Client: The target is ribosome-binding factor A from Bacillota: MKKVRTDRISEEIKRELAQIVPGRIKDPRVTGLVSITAVEVTNDLSYAKVYVTRYGNQTQEEKDSLLKGLEKASGFIRGELGKNIKIRHVPQLLFTLDTSLEYGAKIDSLINKVKEPKDESNNGHSEDN

The starting nanobody, numbered sequentially along its chain, is: QVQLVESGGGLVQAGGSLRLSCAASGITFPLDTMGWYRQAPGKERELVAGIEVIFGRTYYADSVKGRFTISRDNAKNTVYLQMNSLKPEDTAVYYCAATLFARAGRIYWGQGTQVTVSS

This is the structural model for those sequences.
Amino acid sequence: MKKVRTDRISEEIKRELAQIVPGRIKDPRVTGLVSITAVEVTNDLSYAKVYVTRYGNQTQEEKDSLLKGLEKASGFIRGELGKNIKIRHVPQLLFTLDTSLEYGAKIDSLINKVKEPKDESNNGHSEDN
Amino acid sequence: QVQLVESGGGLVQAGGSLRLSCAASGITFPLDTMGWYRQAPGKERELVAGIEVIFGRTYYADSVKGRFTISRDNAKNTVYLQMNSLKPEDTAVYYCAATLFARAGRIYWGQGTQVTVSS
């Protein structure tokens, strides 16, 4: 599947999750102002990575609790998605935190470990130029 | 409990190659990323290479681009680091690292394997 189609599907899933997750999940671990900030789908639509955030400062344990609640609710959430989105296969949902509002250790800490380096290269990606 | 076991380190002459392996076990949630950090004496641990287990995107430190290649075998929950054109400055303890979905910001670490590149 080309990138344009997965981007469209990702955006459609994101819009539906924004209705489902904040308002329809009854798990007590899914509380507060929860937002869906991004969705990425694999080309074969087997998986959807769902980036979530919750307003306010939270301990590591509270963050883990939110993700566990979302994971436990994933069957319900997929069922709701299937009612509203015309796709052959509803992807399995993999929830993670969006750390763009919270600098530090993140999923992408293996990938983007360097704290936006304040090097004098201006763009932060140049070799020693 | 998640366990990461590294192998493949050792002593090699400059210009040589080594292949590191890291096998993950005890996994209760899907792996999100795996990768390699290294730490030389007196220096901070630095990211060398990383891979997204499901999405397959790879990342490399500038100092190793073109020389190191990260790859995965998802059936075995294993990642590999092929290290070519090794330099004495690559000498370090190499640590496997992993993150899981549903475990916000938590990095799991292996015990480390020594890589020594002689001039």

Consultant: All structures here are modelled, and every binding effect is predicted rather than measured.

Client: The first trial makes G35Q and R57T. Binder G35 grazes target L110, and R57 forms a salt bridge with target E40. What happens?

Consultant: Predicted binding is reduced. Neither new residue holds a steady contact. Losing the charge pair is a plausible cause, though the glutamine could share responsibility.

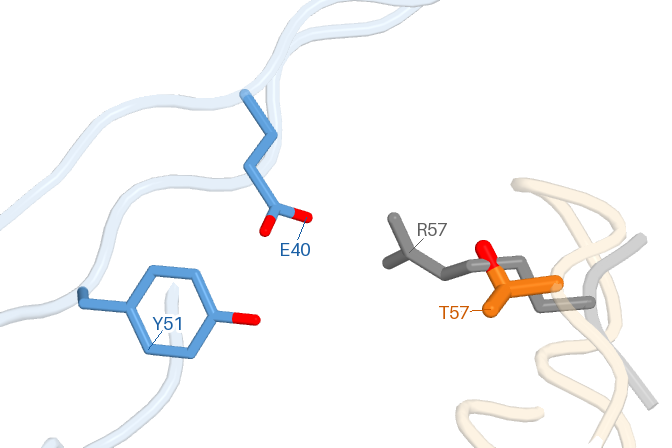
R57T near target E40 and Y51, with the old side chain gray, the new one orange and target residues blue. Dashes in these pictures mark polar contacts in a single prediction; the text goes by what most predictions agree on, which may be fewer bonds.

Client: From the start again, what about F29S and A102Y? Binder F29 rests against target E71, while A102 skims target D64, L67, K68 and F95.

Consultant: These are expected to enhance affinity, and both carry forward. S29 hardly reaches target E71, but Y102 settles against target L67, E71, L94 and F95 and hydrogen-bonds to the L93 and F95 backbone. Tyrosine probably suits this spot by pairing a ring for nonpolar packing with a hydroxyl for the strand's backbone.

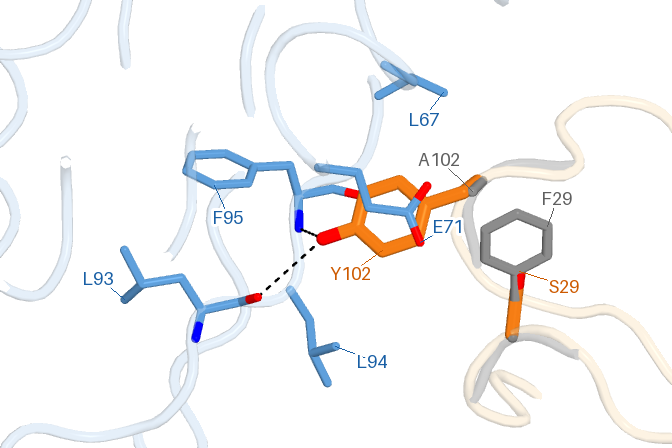
A102Y and F29S near target L67, E71 and L93 to F95, with the old binder overlaid on the new pose.

Client: Next come A104K, G105D and R106L. Binder A104's backbone hydrogen-bonds to target Q60, G105 brushes target Q60 and E116, and R106 has no stable partner.

Consultant: Predicted binding is greatly reduced. K104 bonds to target T96 and K113 instead, while D105 and L106 make little contact. The shifted pose costs binder D32 its salt bridge to target K49, and Y102 its bond to target L93, which may outweigh the gains.

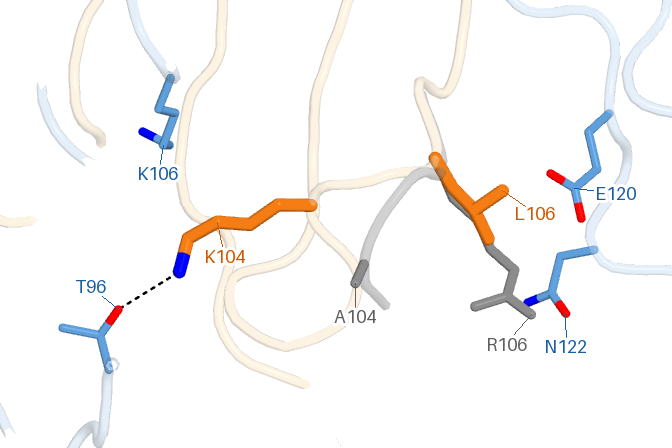
A104K and R106L with target T96, K106, E120 and N122, the old binder overlaid on the new pose.

Client: And R57S, Y102S and G105A? Binder R57 pairs with target E40, Y102 lies between target L67 and F95, and G105 makes only glancing contacts.

Consultant: They are expected to hurt. Both serines scarcely reach the target, and A105 has no lasting contact. Binder E52 gains a salt bridge to target K49, apparently too little to replace the ring and the arginine.

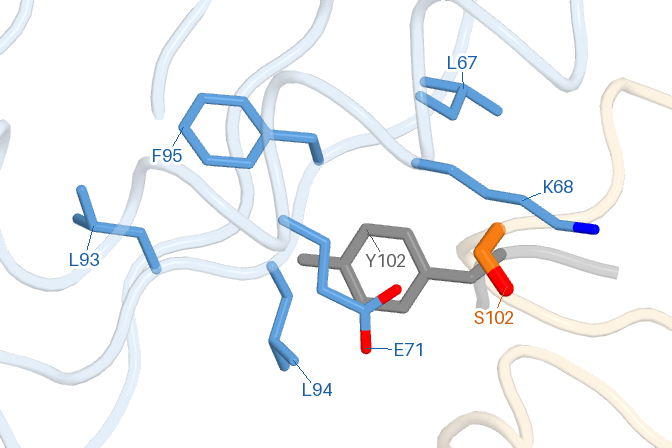
Y102S beside target L67, E71, L94 and F95.

Client: How about Y59L and Y102W? Binder Y59 leans on target D108 and I111, and Y102 bonds to the target's L93 and F95 backbone.

Consultant: This trial is expected to reduce affinity sharply. L59 disengages, and W102 keeps target L67 and E71 but loses the strand contacts. Tryptophan, larger and lacking the hydroxyl, may fit poorly.

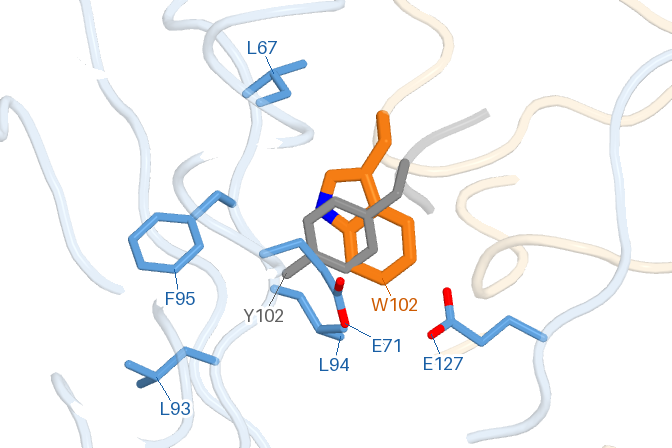
Y102W among target L67, E71 and L93 to F95.

Client: What of F55Y and T99D? Binder F55 sits against target E40, V41, T42 and K49, and T99 has no steady contact.

Consultant: Predicted binding is much reduced. D99 reaches target L110, but Y55 retains only target T42. The added hydroxyl may displace the ring, and a carboxylate is a poor partner for leucine.

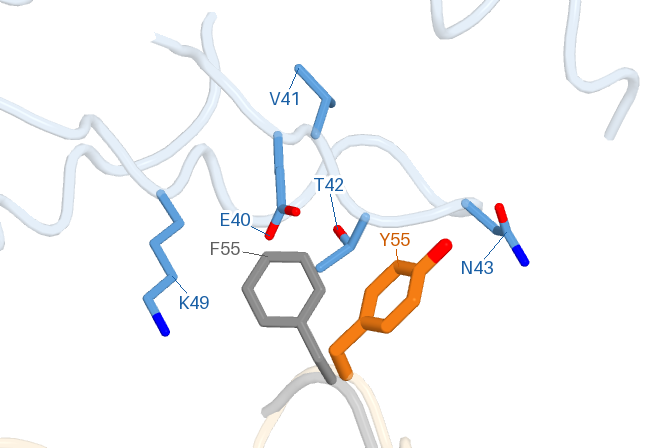
F55Y beside target E40, V41, T42 and K49.

Client: Then E52R and Y102S? Binder E52 lightly touches target K49, and Y102 has its packing and backbone bonds around target F95.

Consultant: The pair is expected to hurt. R52 bridges to target E40 and hydrogen-bonds to Y51, but sits near the target's positive K49, while binder R57 loses its E40 bridge. Repulsion and serine's loss of the tyrosine contacts probably both matter.

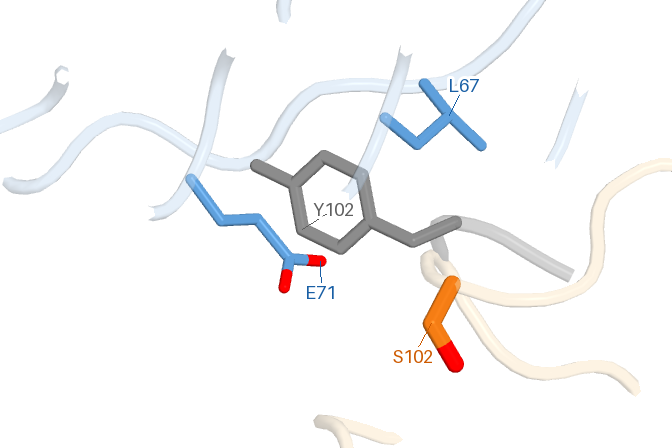
Y102S near target L67 and E71, with the old binder overlaid on the new pose.

Client: Next are Y59I, A104L and G105L. Binder Y59 contacts target D108 and I111, A104 bonds to target Q60, and G105 grazes target Q60 and E116.

Consultant: Predicted binding is improved, making this the best design so far. L104 nestles against target K63, D64 and L97, with a backbone hydrogen bond to D64. L105 meets target Q60, I59 meets target I107, and binder E52 pairs with target K49. The leucines plausibly cover helix surface that smaller residues leave open, though no replacement is tested alone.

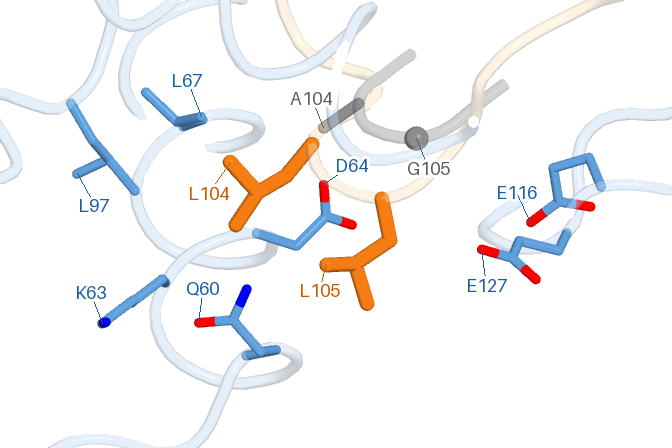
A104L and G105L with target Q60, K63, D64 and L97.

Client: On that design, what about F55Y, R57V and R103H? Binder F55 covers target E40 to T42 and K49, R57 pairs with target E40, and R103 pairs with target E71 near K68.

Consultant: They are expected to hurt badly. The complex cannot be placed reliably, so contacts cannot explain the result, although removing two salt-bridging arginines is a reasonable suspect.

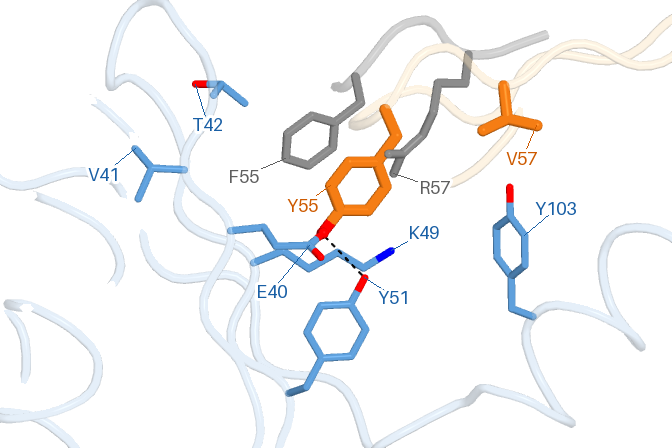
F55Y and R57V with target E40, V41, T42 and K49.

Client: And I54V with Y102W? Binder I54 touches target Y47 and L94, while Y102 contacts target L67, E71, L94 and F95.

Consultant: Predicted binding is strongly reduced. V54 keeps target Y47, and W102 keeps target L67, E71 and the F95 backbone bond, but both lose target L94. Binder R103 also loses its salt bridge. Poorer packing on the strand seems a likely cause.

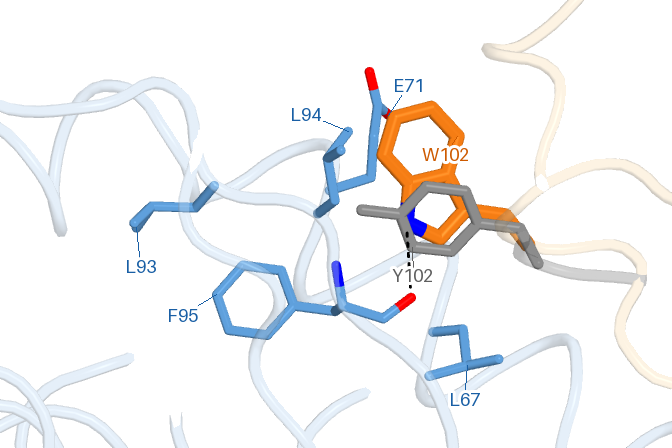
Y102W beside target L67, E71, L94 and F95.

Client: What if Y102W accompanies R103Y? Binder Y102 occupies that same site, and R103 bridges to target E71.

Consultant: The combination is expected to reduce affinity greatly. No trustworthy pose emerges to explain why. Every trial with W102 so far fares poorly, though always alongside another replacement.

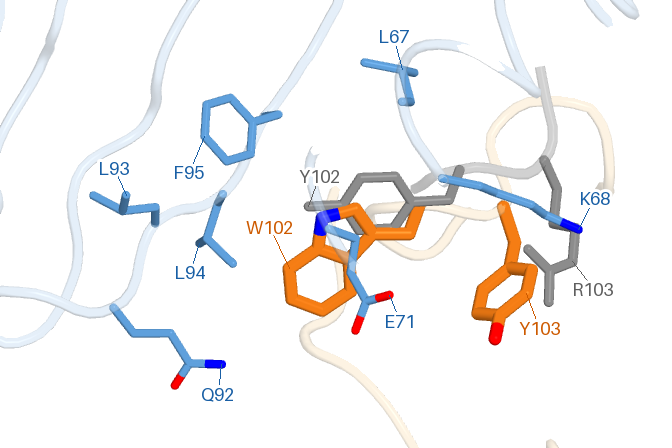
Y102W and R103Y with target L67, K68, E71 and F95.

Client: How do T33F and E52V fare? Binder T33 rests on target L110, and E52 pairs with target K49.

Consultant: Predicted binding is reduced by a wide margin. Neither new residue engages steadily, and binder I54 and L104 lose contacts as the pose moves. The missing charge or the added bulk could be responsible.

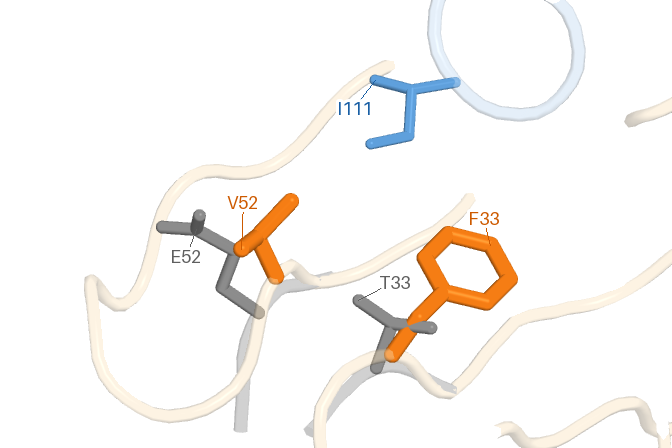
T33F and E52V with target I111, the old binder overlaid on the new pose.

Client: What about G50D and I107M? Binder G50 has no stable partner, and binder I107 just reaches target K113.

Consultant: These are expected to help, and both are kept. D50 hydrogen-bonds to target Y103 through backbone and side chain, M107 lies against target L110, and binder W109 gains target V114. Fuller engagement of this target helix may explain the gain.

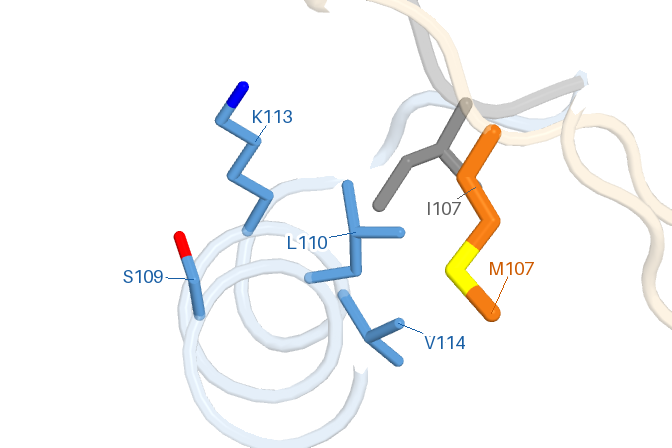
I107M near target S109, L110, K113 and V114.

Client: Then F55N and L104M? Binder F55 covers target E40 to T42 and K49. L104 contacts target K63, D64 and L97, its backbone bonding to D64.

Consultant: Predicted binding is reduced. N55 hydrogen-bonds to target E40 and Y51 but gives up most of the ring's packing. M104 adds target L67 yet loses the backbone bond. The new contacts apparently do not repay those losses.

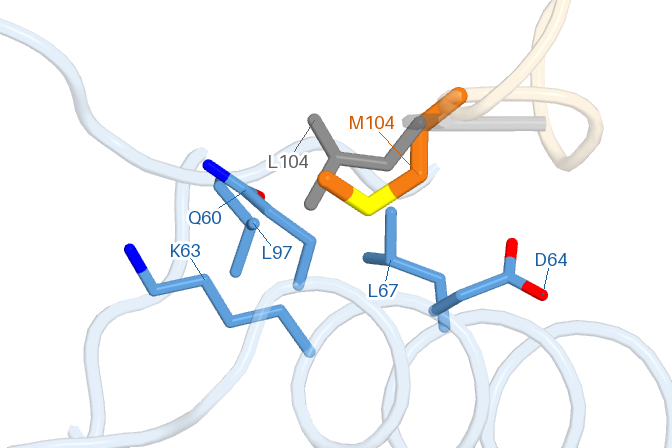
L104M among target K63, D64, L67 and L97.

Client: And D50G with R106K? Binder D50 bonds to target Y103, and R106 lies against target E127.

Consultant: Predicted binding is essentially unchanged, so the best design so far stays. G50 loses the bonds and K106 only skims target K113 and N123, while binder Y37 and R45 gain contacts with target L110 and P117, respectively. Either D50 contributes little or those gains compensate.

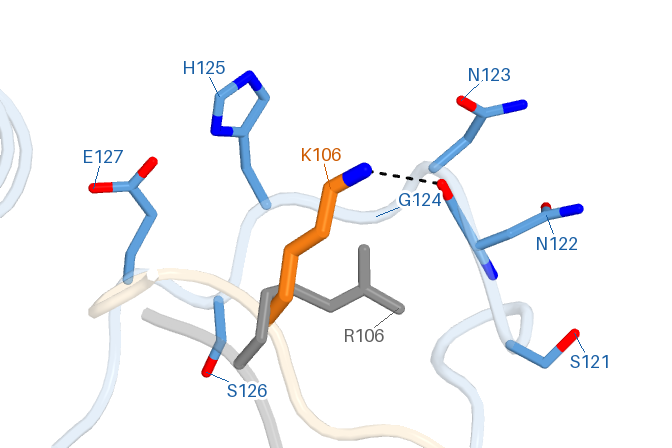
R106K near target S121 to E127.

Client: Which design is best overall?

Consultant: The one carrying F29S, G50D, Y59I, A102Y, A104L, G105L and I107M. Its modelled interface is confident, and predicted binding is greatly improved over the start: QVQLVESGGGLVQAGGSLRLSCAASGITSPLDTMGWYRQAPGKERELVADIEVIFGRTIYADSVKGRFTISRDNAKNTVYLQMNSLKPEDTAVYYCAATLFYRLLRMYWGQGTQVTVSS

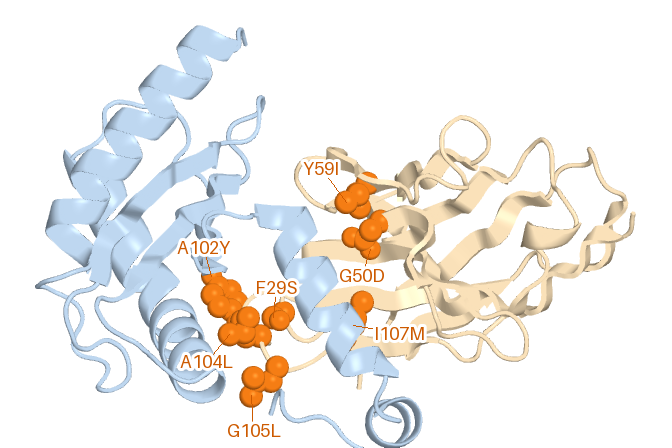
The whole final complex, target pale blue and binder pale orange, with side chains that differ from the start as orange spheres.

Client: What does this target want from a binder?

Consultant: The predictions favor tyrosine at binder position 102, packing between helix and strand and bonding to the target's L93 and F95 backbone. They favor leucines at 104 and 105 against the helix around target D64, phenylalanine at 55 by target V41, and nonpolar side chains at 54, 59 and 107. Binder D32 and E52 complement target K49, while binder R57 and R103 complement target E40 and E71.

Since replacements come in groups, individual preferences remain inferences. Still, the predictions disfavor serine or tryptophan at binder 102, tyrosine or asparagine at 55, and giving up those salt bridges.